A phenylalanine on one strand of the target, a bacteriophage protein from Betaproteobacteria, marks the binding site. Around it lie loops bearing prolines and tyrosines, and a polar loop bearing a serine and an aspartate.

Target sequence: MANVPLTGTYISSDKNFTFKITSADASNGVIAGTYTTNYSPIGAFASEGNVGHYGWVFSKAQGKDGVAPFNISFGGSQRPDQRPYNIVDSWNGAYLTNNTIVAEGTRSFVNSDGVVEVGSLGTLKFTLG

The starting design, a helical minibinder of 90 residues: MLKNKKERIMAELIQQVIDLLAKTPPEIKDKNISIFYGLLIEVYMGQDFEKVKRKFLKRLKELIKASKGYKKFQKKYKKILKKAKKELGD

In silico complex, binder last:
């Protein structure tokens, strides 16, 4: 299968998260781009570089116009230079045939007790704009 | 998501503490600013409102005690605490 994500900017339905895809390589599943979010206590942050991959590529049971989605992952981190903590976001989900990403987000962060936690950002739909 | 009115108010108050800490002398700032960033993240992650509120008020009271040597800053922290008690409940 030669399906790859289209390059462009994918914006979450709540507008808090953005994944800009600048290239996608079908031969190795590598996706390059920029992850940006304004859902952060210090304002918007952006991160470069993410790796994507293909998941499901064959469905011979269909014939119902369905194309199996392939897996996509992306994310980013923010390490404020003047701050003692990081936020790391990871989105894992599926790239759908209508150029939409549906993904579950998790965030690693340092809580007020200095302990690393992992929490959910929920499942969001990212639409190519 | 900060859709809850009280969560938005708490996040704004915690942010005010953070903004003031950024201008506070390093011996106070460096020991405290990460705590309040952590509280703000806990609000963004939707952690239990009453638990986060209790921690915020406790840490703000401790910050006020620690800032005794800096009257200008201590006064401003006390104003934030008063507003927090009024807006978020005791």
């Amino acid at each position: 299968m030669a399906n790859v994500p289209l390059t462009g900017t994918y914006i979450s339905s709540d507008k808090n998260f953005t994944f800009k895809i600048t290239s996608a390589d079908a031969s190795n599943g590598v996706i390059a781009g920029t992850y940006t979010t304004n859902y952060s206590p210090i304002g918007a942050f952006a991160s470069e570089g993410n790796v994507g991959h293909y998941g499901w590529v064959f469905s011979k049971a269909q014939g119902k116009d369905g194309v199996a989605p392939f897996n996509i992952s992306f994310g980013g981190s923010q390490r404020p230079d003047q701050r003692p903590y990081n936020i790391v976001d990871s989105w894992n989900g599926a790239y759908l045939t209508n150029n939409t990403i549906v993904a579950e987000g998790t965030r690693s962060f340092v809580n007020s007790d200095g302990v690393v936690e992992v929490g959910s950002l929920g499942t969001l739909k990212f639409t190519l704009g | 998501m900060l859709k809850n009115k009280k969560e938005r108010i708490m996040a704004e108050l915690i942010q005010q503490v953070i903004d003031l800490l950024a201008k506070t002398p390093p011996e106070i700032k460096d020991k405290n600013i990460s705590i309040f960033y952590g509280l703000l993240i806990e609000v963004y992650m939707g952690q239990d409102f009453e638990k986060v509120k209790r921690k915020f008020l406790k840490r703000l009271k401790e910050l006020i005690k620690a800032s005794k040597g800096y009257k200008k800053f201590q006064k401003k922290y006390k104003k934030i605490l008063k507003k927090a008690k009024k807006e978020l409940g005791d």

That phenylalanine is target F109, which the binder meets with its second helix. All structures and binding outcomes here are computed, not measured. Each variant is built on and compared with the best design so far, called the reference. Substitutions always refer to the binder.

## L40M

What happens when L40M puts a more flexible side chain on helix 2?

Result: Predicted binding is unchanged, and the starting design stays the reference. Methionine rests against target P41 as leucine does, so either nonpolar chain seems to suit the proline ring.

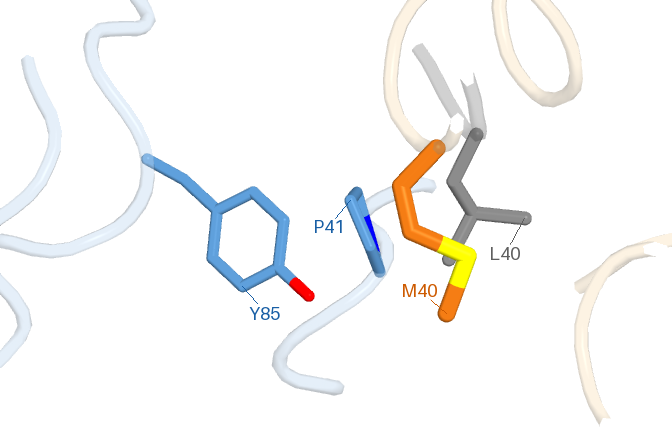
L40M beside target P41 and Y85, with the old side chain gray, the new one orange and target residues blue. Throughout, dashed lines are the polar contacts of just the one model drawn; the description keeps to bonds found in a majority of the models.

## L40Q+M45Y

How does helix 2 take L40Q+M45Y?

Result: The variant is inferior by the score. Q40 keeps target P41 and adds a hydrogen bond to R83. Methionine at 45 touches target R107, F109, G119 and L121, whereas tyrosine keeps only F109 and G119. Binder S34 also loses target P84. The rigid ring may fit poorly, but neither substitution is tested alone.

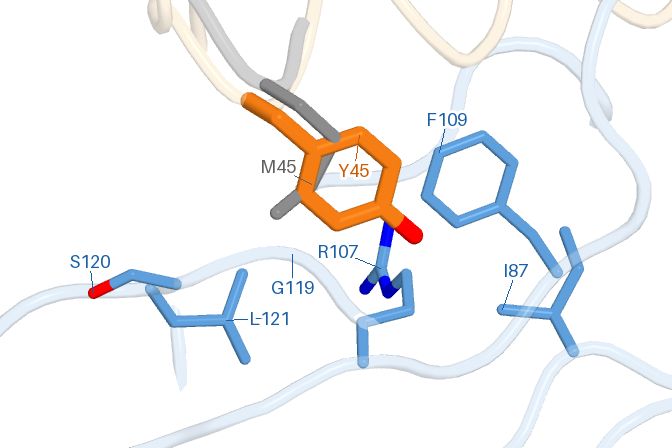
M45Y with target R107, F109, G119 and L121.

## K29L

Does removing a charge from helix 2 with K29L matter?

Result: Predicted binding stays about level. Neither side chain makes lasting contact with the target.

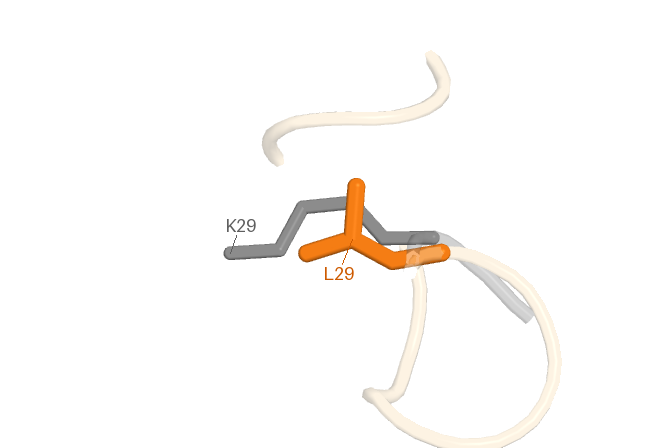
K29L, with no target residue near enough to draw.

## I41V+E42K

What follows from I41V+E42K, a smaller side chain beside a reversed charge?

Result: Predicted binding is greatly reduced. In the reference, binder I41 lies against target P41, I87 and F109, while binder E42 touches target N111 and hydrogen-bonds to the side chain and backbone of S112. The variant cannot be placed reliably, so its contacts are unknown.

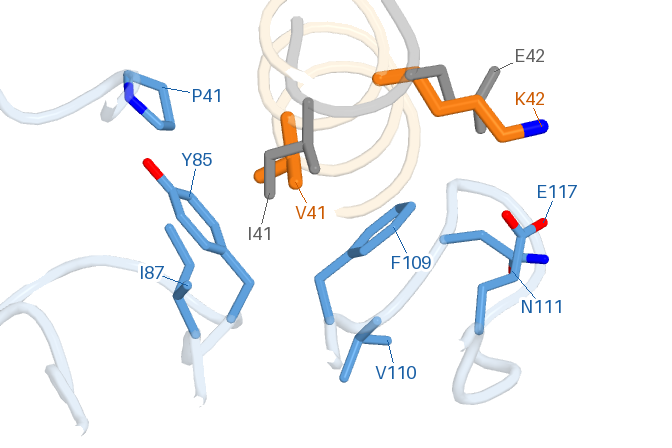
I41V+E42K with target P41, I87, F109 and N111.

## E42K

What does E42K do alone?

Result: It is far inferior by the score, again with no dependable binding position, so this substitution suffices for a large loss. Lysine cannot accept hydrogen bonds from target S112, which probably outweighs any attraction to the nearby acidic E117.

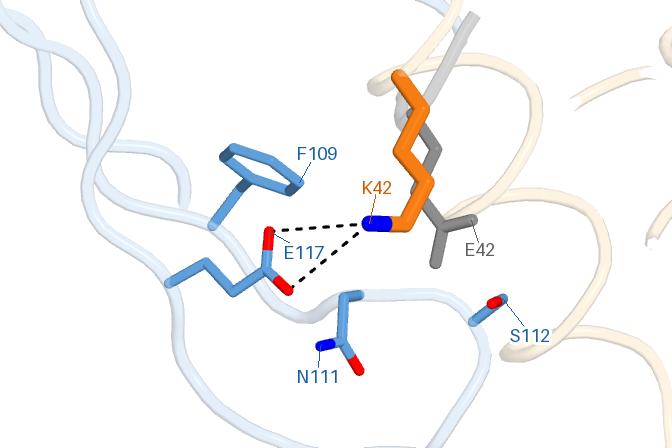
E42K with target N111, S112 and E117.

## K31E+Q47H

How does K31E+Q47H, in helix 2 and the following loop, compare?

Result: Predicted binding is improved, and both substitutions enter the reference. Position 31 has no steady target partner before or after, and H47 hydrogen-bonds to target E117 as glutamine does. These contacts neither explain the gain nor assign it to one substitution.

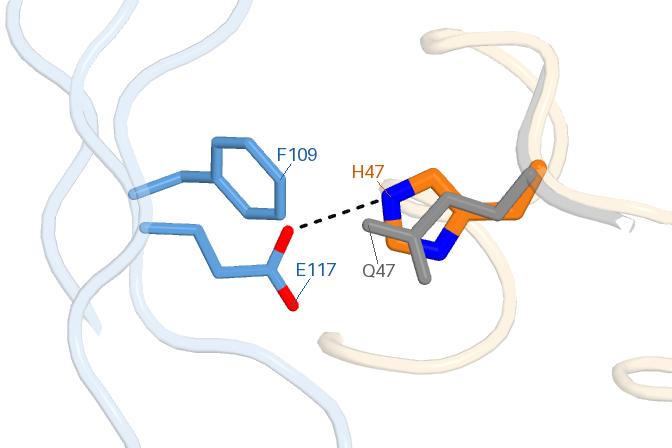
Q47H with target F109 and E117.

## L20I

Is helix 1 sensitive to L20I?

Result: Yes, predicted binding is reduced. Neither residue engages the target, so the cause may be internal: isoleucine branches near the backbone and generally suits helices less well.

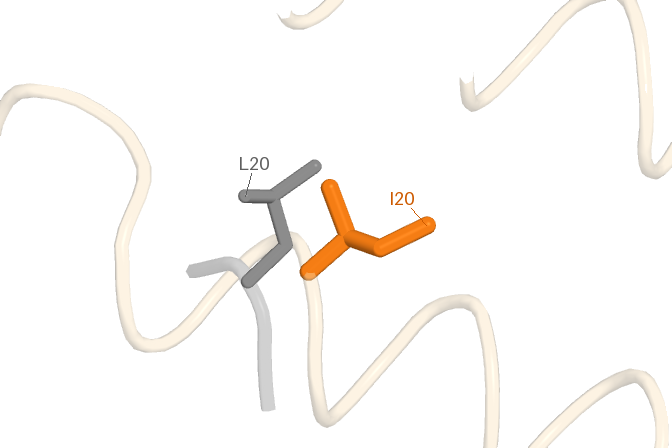
L20I, with no target residue within drawing range.

## I41K

What if I41K brings a charge to helix 2?

Result: By the score, the variant is inferior. Lysine keeps target I87 and F109 but trades P41 for Y85. Holding a charge among these largely nonpolar residues is probably costly.

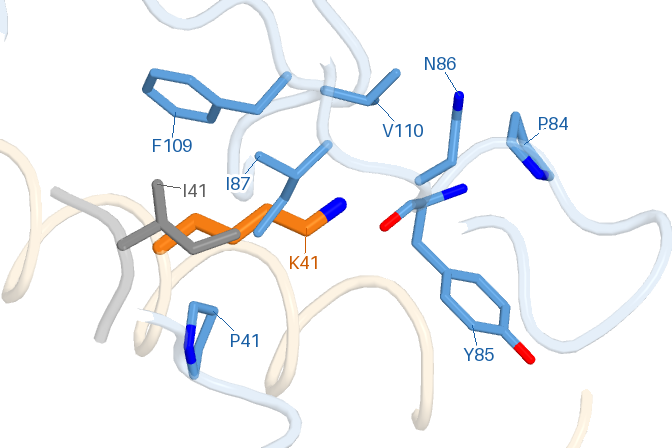
I41K with target P41, Y85, I87 and F109.

## Q15D+E87V

What comes of Q15D+E87V, in helices 1 and 4?

Result: The pair reduces predicted binding. Position 15 only grazes target P41 either way, and position 87 has no stable target contact. Binder E42 is no longer close to the like charge of target E117, which should if anything help, so the loss is unexplained.

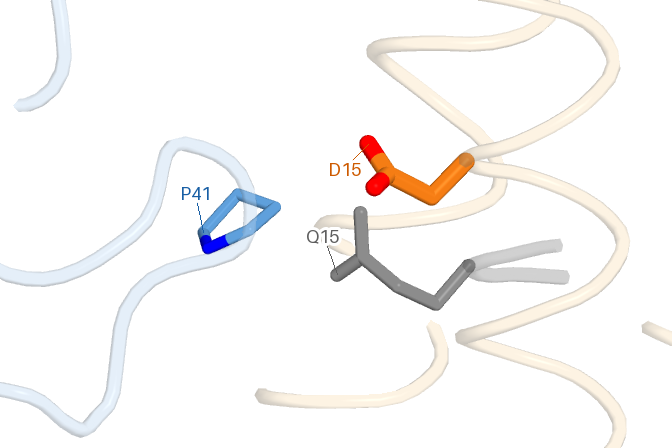
Q15D near target P41.

## L39F+M45I

How does reshaping two nonpolar residues with L39F+M45I fare?

Result: Predicted binding is sharply reduced. F39 still meets target S112, which binder I35 and E42 now also press against. I45 keeps target F109 and G119 but loses R107 and L121. Its shorter reach may matter, though the bulk of F39 could too.

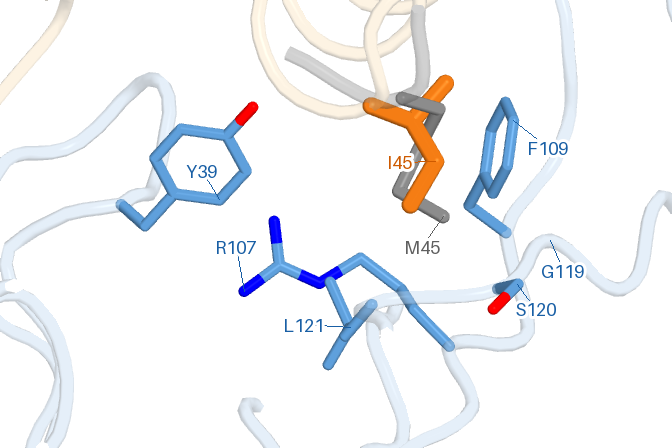
M45I with target R107, F109, G119 and L121.

## L2F

What does L2F do in the binder's opening loop?

Result: It is inferior by the score. Leucine brushes target Y39, while phenylalanine finds no steady partner. So faint a contact offers only a tentative explanation.

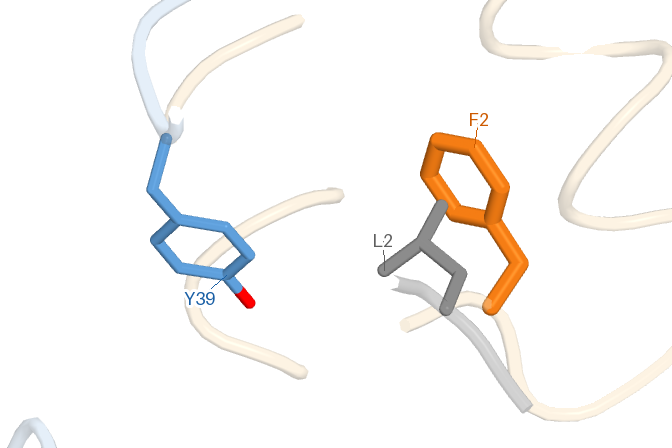
L2F near target Y39.

## I35L

Does moving a side-chain branch with I35L make a difference?

Result: Predicted binding is reduced. This helix 2 residue goes from skimming target S112 to lying against D113, and binder R59 gains a hydrogen bond to the S112 backbone. The added contacts do not account for the decline.

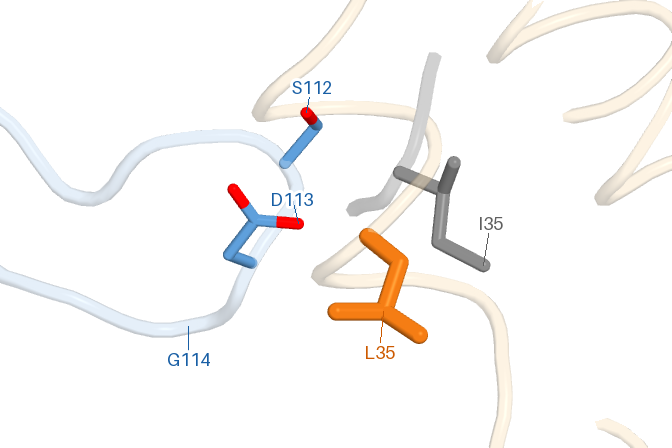
I35L with target S112 and D113.

## I41A

What happens when I41A trims the side chain to a methyl group?

Result: Predicted binding is greatly improved, and I41A joins the reference. Alanine keeps target P41 and F109 and exchanges I87 for Y85. Binder L2 now settles against target Y39, and binder M45 reaches target S120. A small residue may let the helix seat more snugly, benefiting other positions.

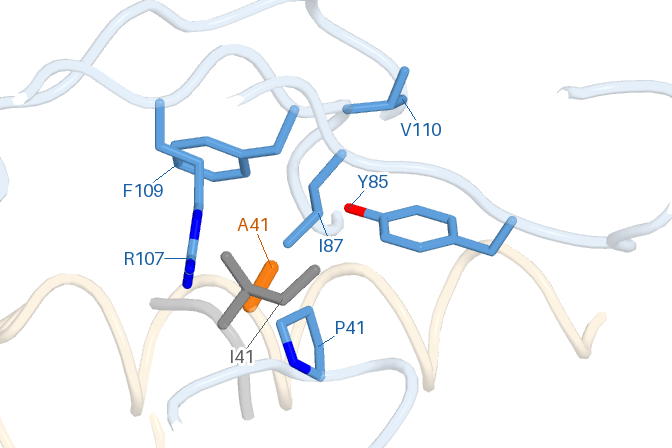
I41A with target P41, Y85, I87 and F109.

## M1G

What is the effect of removing the first side chain with M1G?

Result: Predicted binding is essentially unchanged, and the reference keeps M1. A backbone hydrogen bond to target N16 gives way to a glancing touch on Y39, and binder R59 loses its salt bridge to target D113. Neither link appears essential.

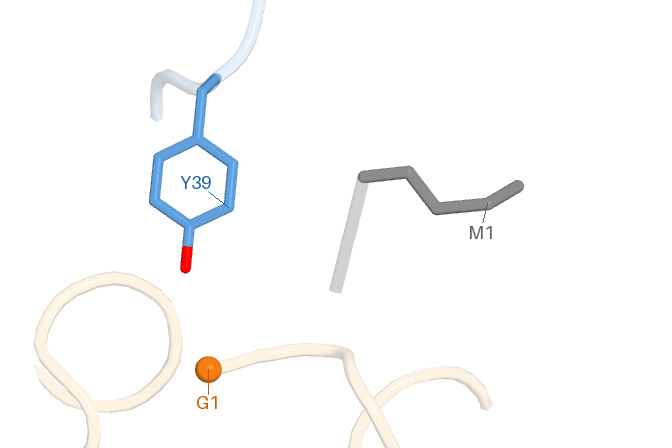
M1G near target Y39, with the old binder laid onto the new pose.

## L2I

How does the same loop respond to L2I?

Result: The score is about the same, so L2 stays. Packing against target Y39 becomes a backbone hydrogen bond to it, while binder M1 leaves target N16 for Y39. This end seems to have several comparable arrangements.

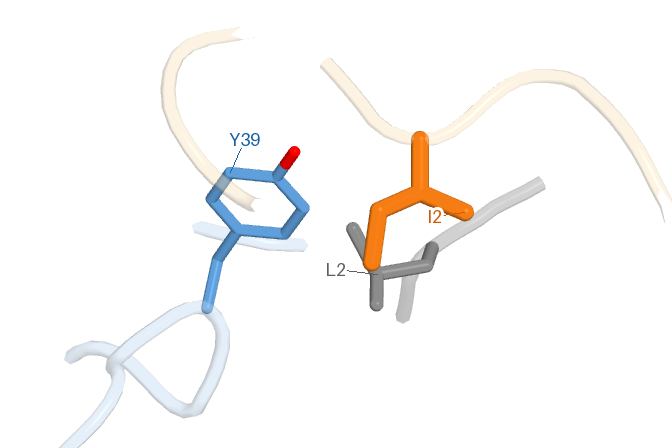
L2I near target Y39.

## L40R+A41Q

What do the longer, polar side chains of L40R+A41Q bring?

Result: The variant is far inferior by the score. Both positions still touch target P41, and Q41 keeps target F109 and hydrogen-bonds to Y85. However, binder M1, L2 and Y37 lose their contacts with target N16, Y39 and P84, respectively. Renewed bulk at 41 may unseat the helix, though R40 could share responsibility.

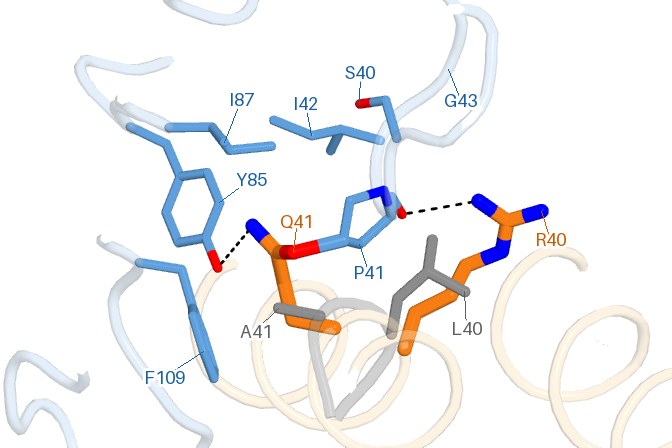
L40R+A41Q with target P41, Y85 and F109.

## M45Q

What if M45Q supplies a polar chain of similar length?

Result: Predicted binding holds steady, and M45 remains. Glutamine keeps target F109 and G119, loses R107 and L121, and hydrogen-bonds to the S120 backbone. That bond may offset the lost packing, a compensation that tyrosine and isoleucine lack.

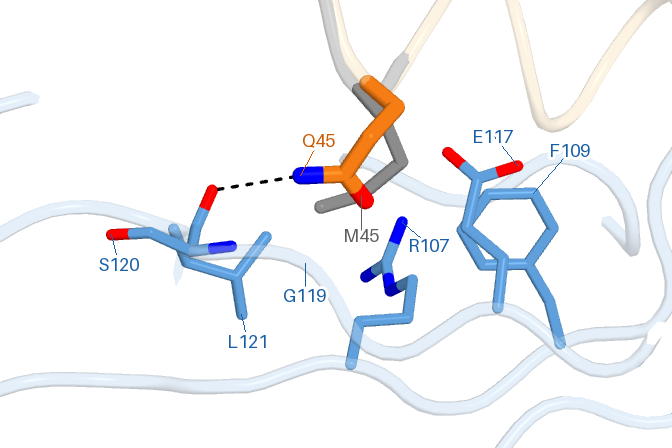
M45Q with target F109, G119 and S120.

## L39E+E42R

How does rearranging charge with L39E+E42R turn out?

Result: Predicted binding is strongly reduced. E39 adds a hydrogen bond to target S112. R42 keeps target N111 and a bond to S112, and forms salt bridges with D113 and E117. Yet its bond to the S112 backbone is gone, as is binder K55's bond to S112. The original network may be worth more than the new charge pairs, although the substitutions are not separated.

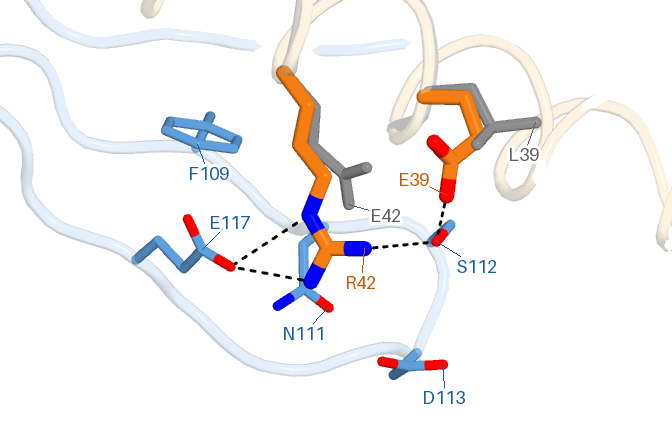
L39E+E42R with target S112, D113 and E117.

## L39V+E42I

What about two branched, nonpolar residues, L39V+E42I?

Result: By the score, this variant is far inferior. V39 still touches target S112, but binder I42 leaves target N111 and S112 for F109. Binder H47 and K55 lose their hydrogen bonds to target E117 and S112, respectively. Nonpolar contact seems a poor replacement for this network, though V39 may contribute.

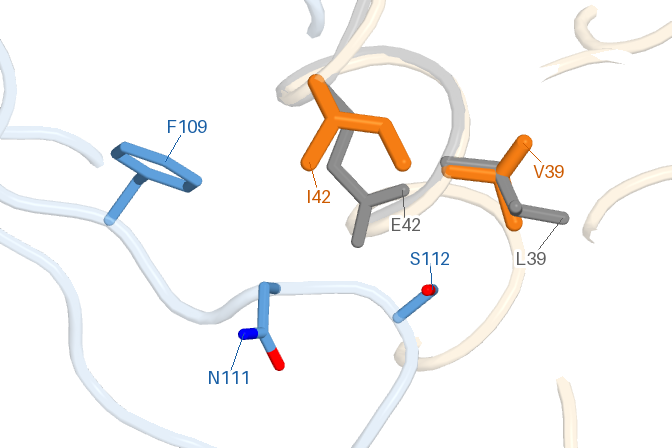
L39V+E42I with target F109, N111 and S112.

## What the target wants

The best design carries K31E+I41A+Q47H. Its predicted binding is greatly improved over the start, and its interface is modelled with confidence.

Final sequence: MLKNKKERIMAELIQQVIDLLAKTPPEIKDENISIFYGLLAEVYMGHDFEKVKRKFLKRLKELIKASKGYKKFQKKYKKILKKAKKELGD

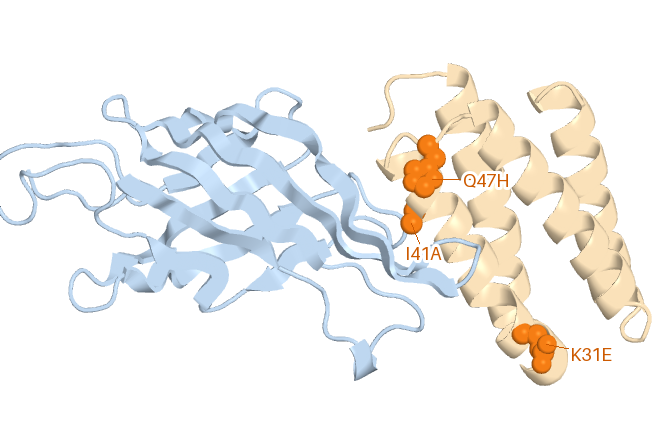
The final complex, with the target pale blue, the binder pale orange and the side chains of K31E+I41A+Q47H as orange spheres.

The predictions favor an interface carried by helix 2, with a small alanine at 41 facing target P41, Y85 and F109, and glutamate at 42 bonding to target S112. Position 45 suits a long, flexible methionine or glutamine over target F109 and G119, and position 40 accepts leucine or methionine. H47, favored together with E31, bonds to target E117.

Binder Y37 and Y44 cover the proline-bearing loops, and K55 and R59 pair with target D113, though none of these is varied. Leucine is the safest choice at binder position 39, whose replacements appear only in unfavorable pairs.

The predictions argue against replacing E42 or putting bulk or charge at 41 and, less certainly, against tyrosine or isoleucine at 45. Extra hydrogen bonds or salt bridges do not by themselves signal better predicted binding.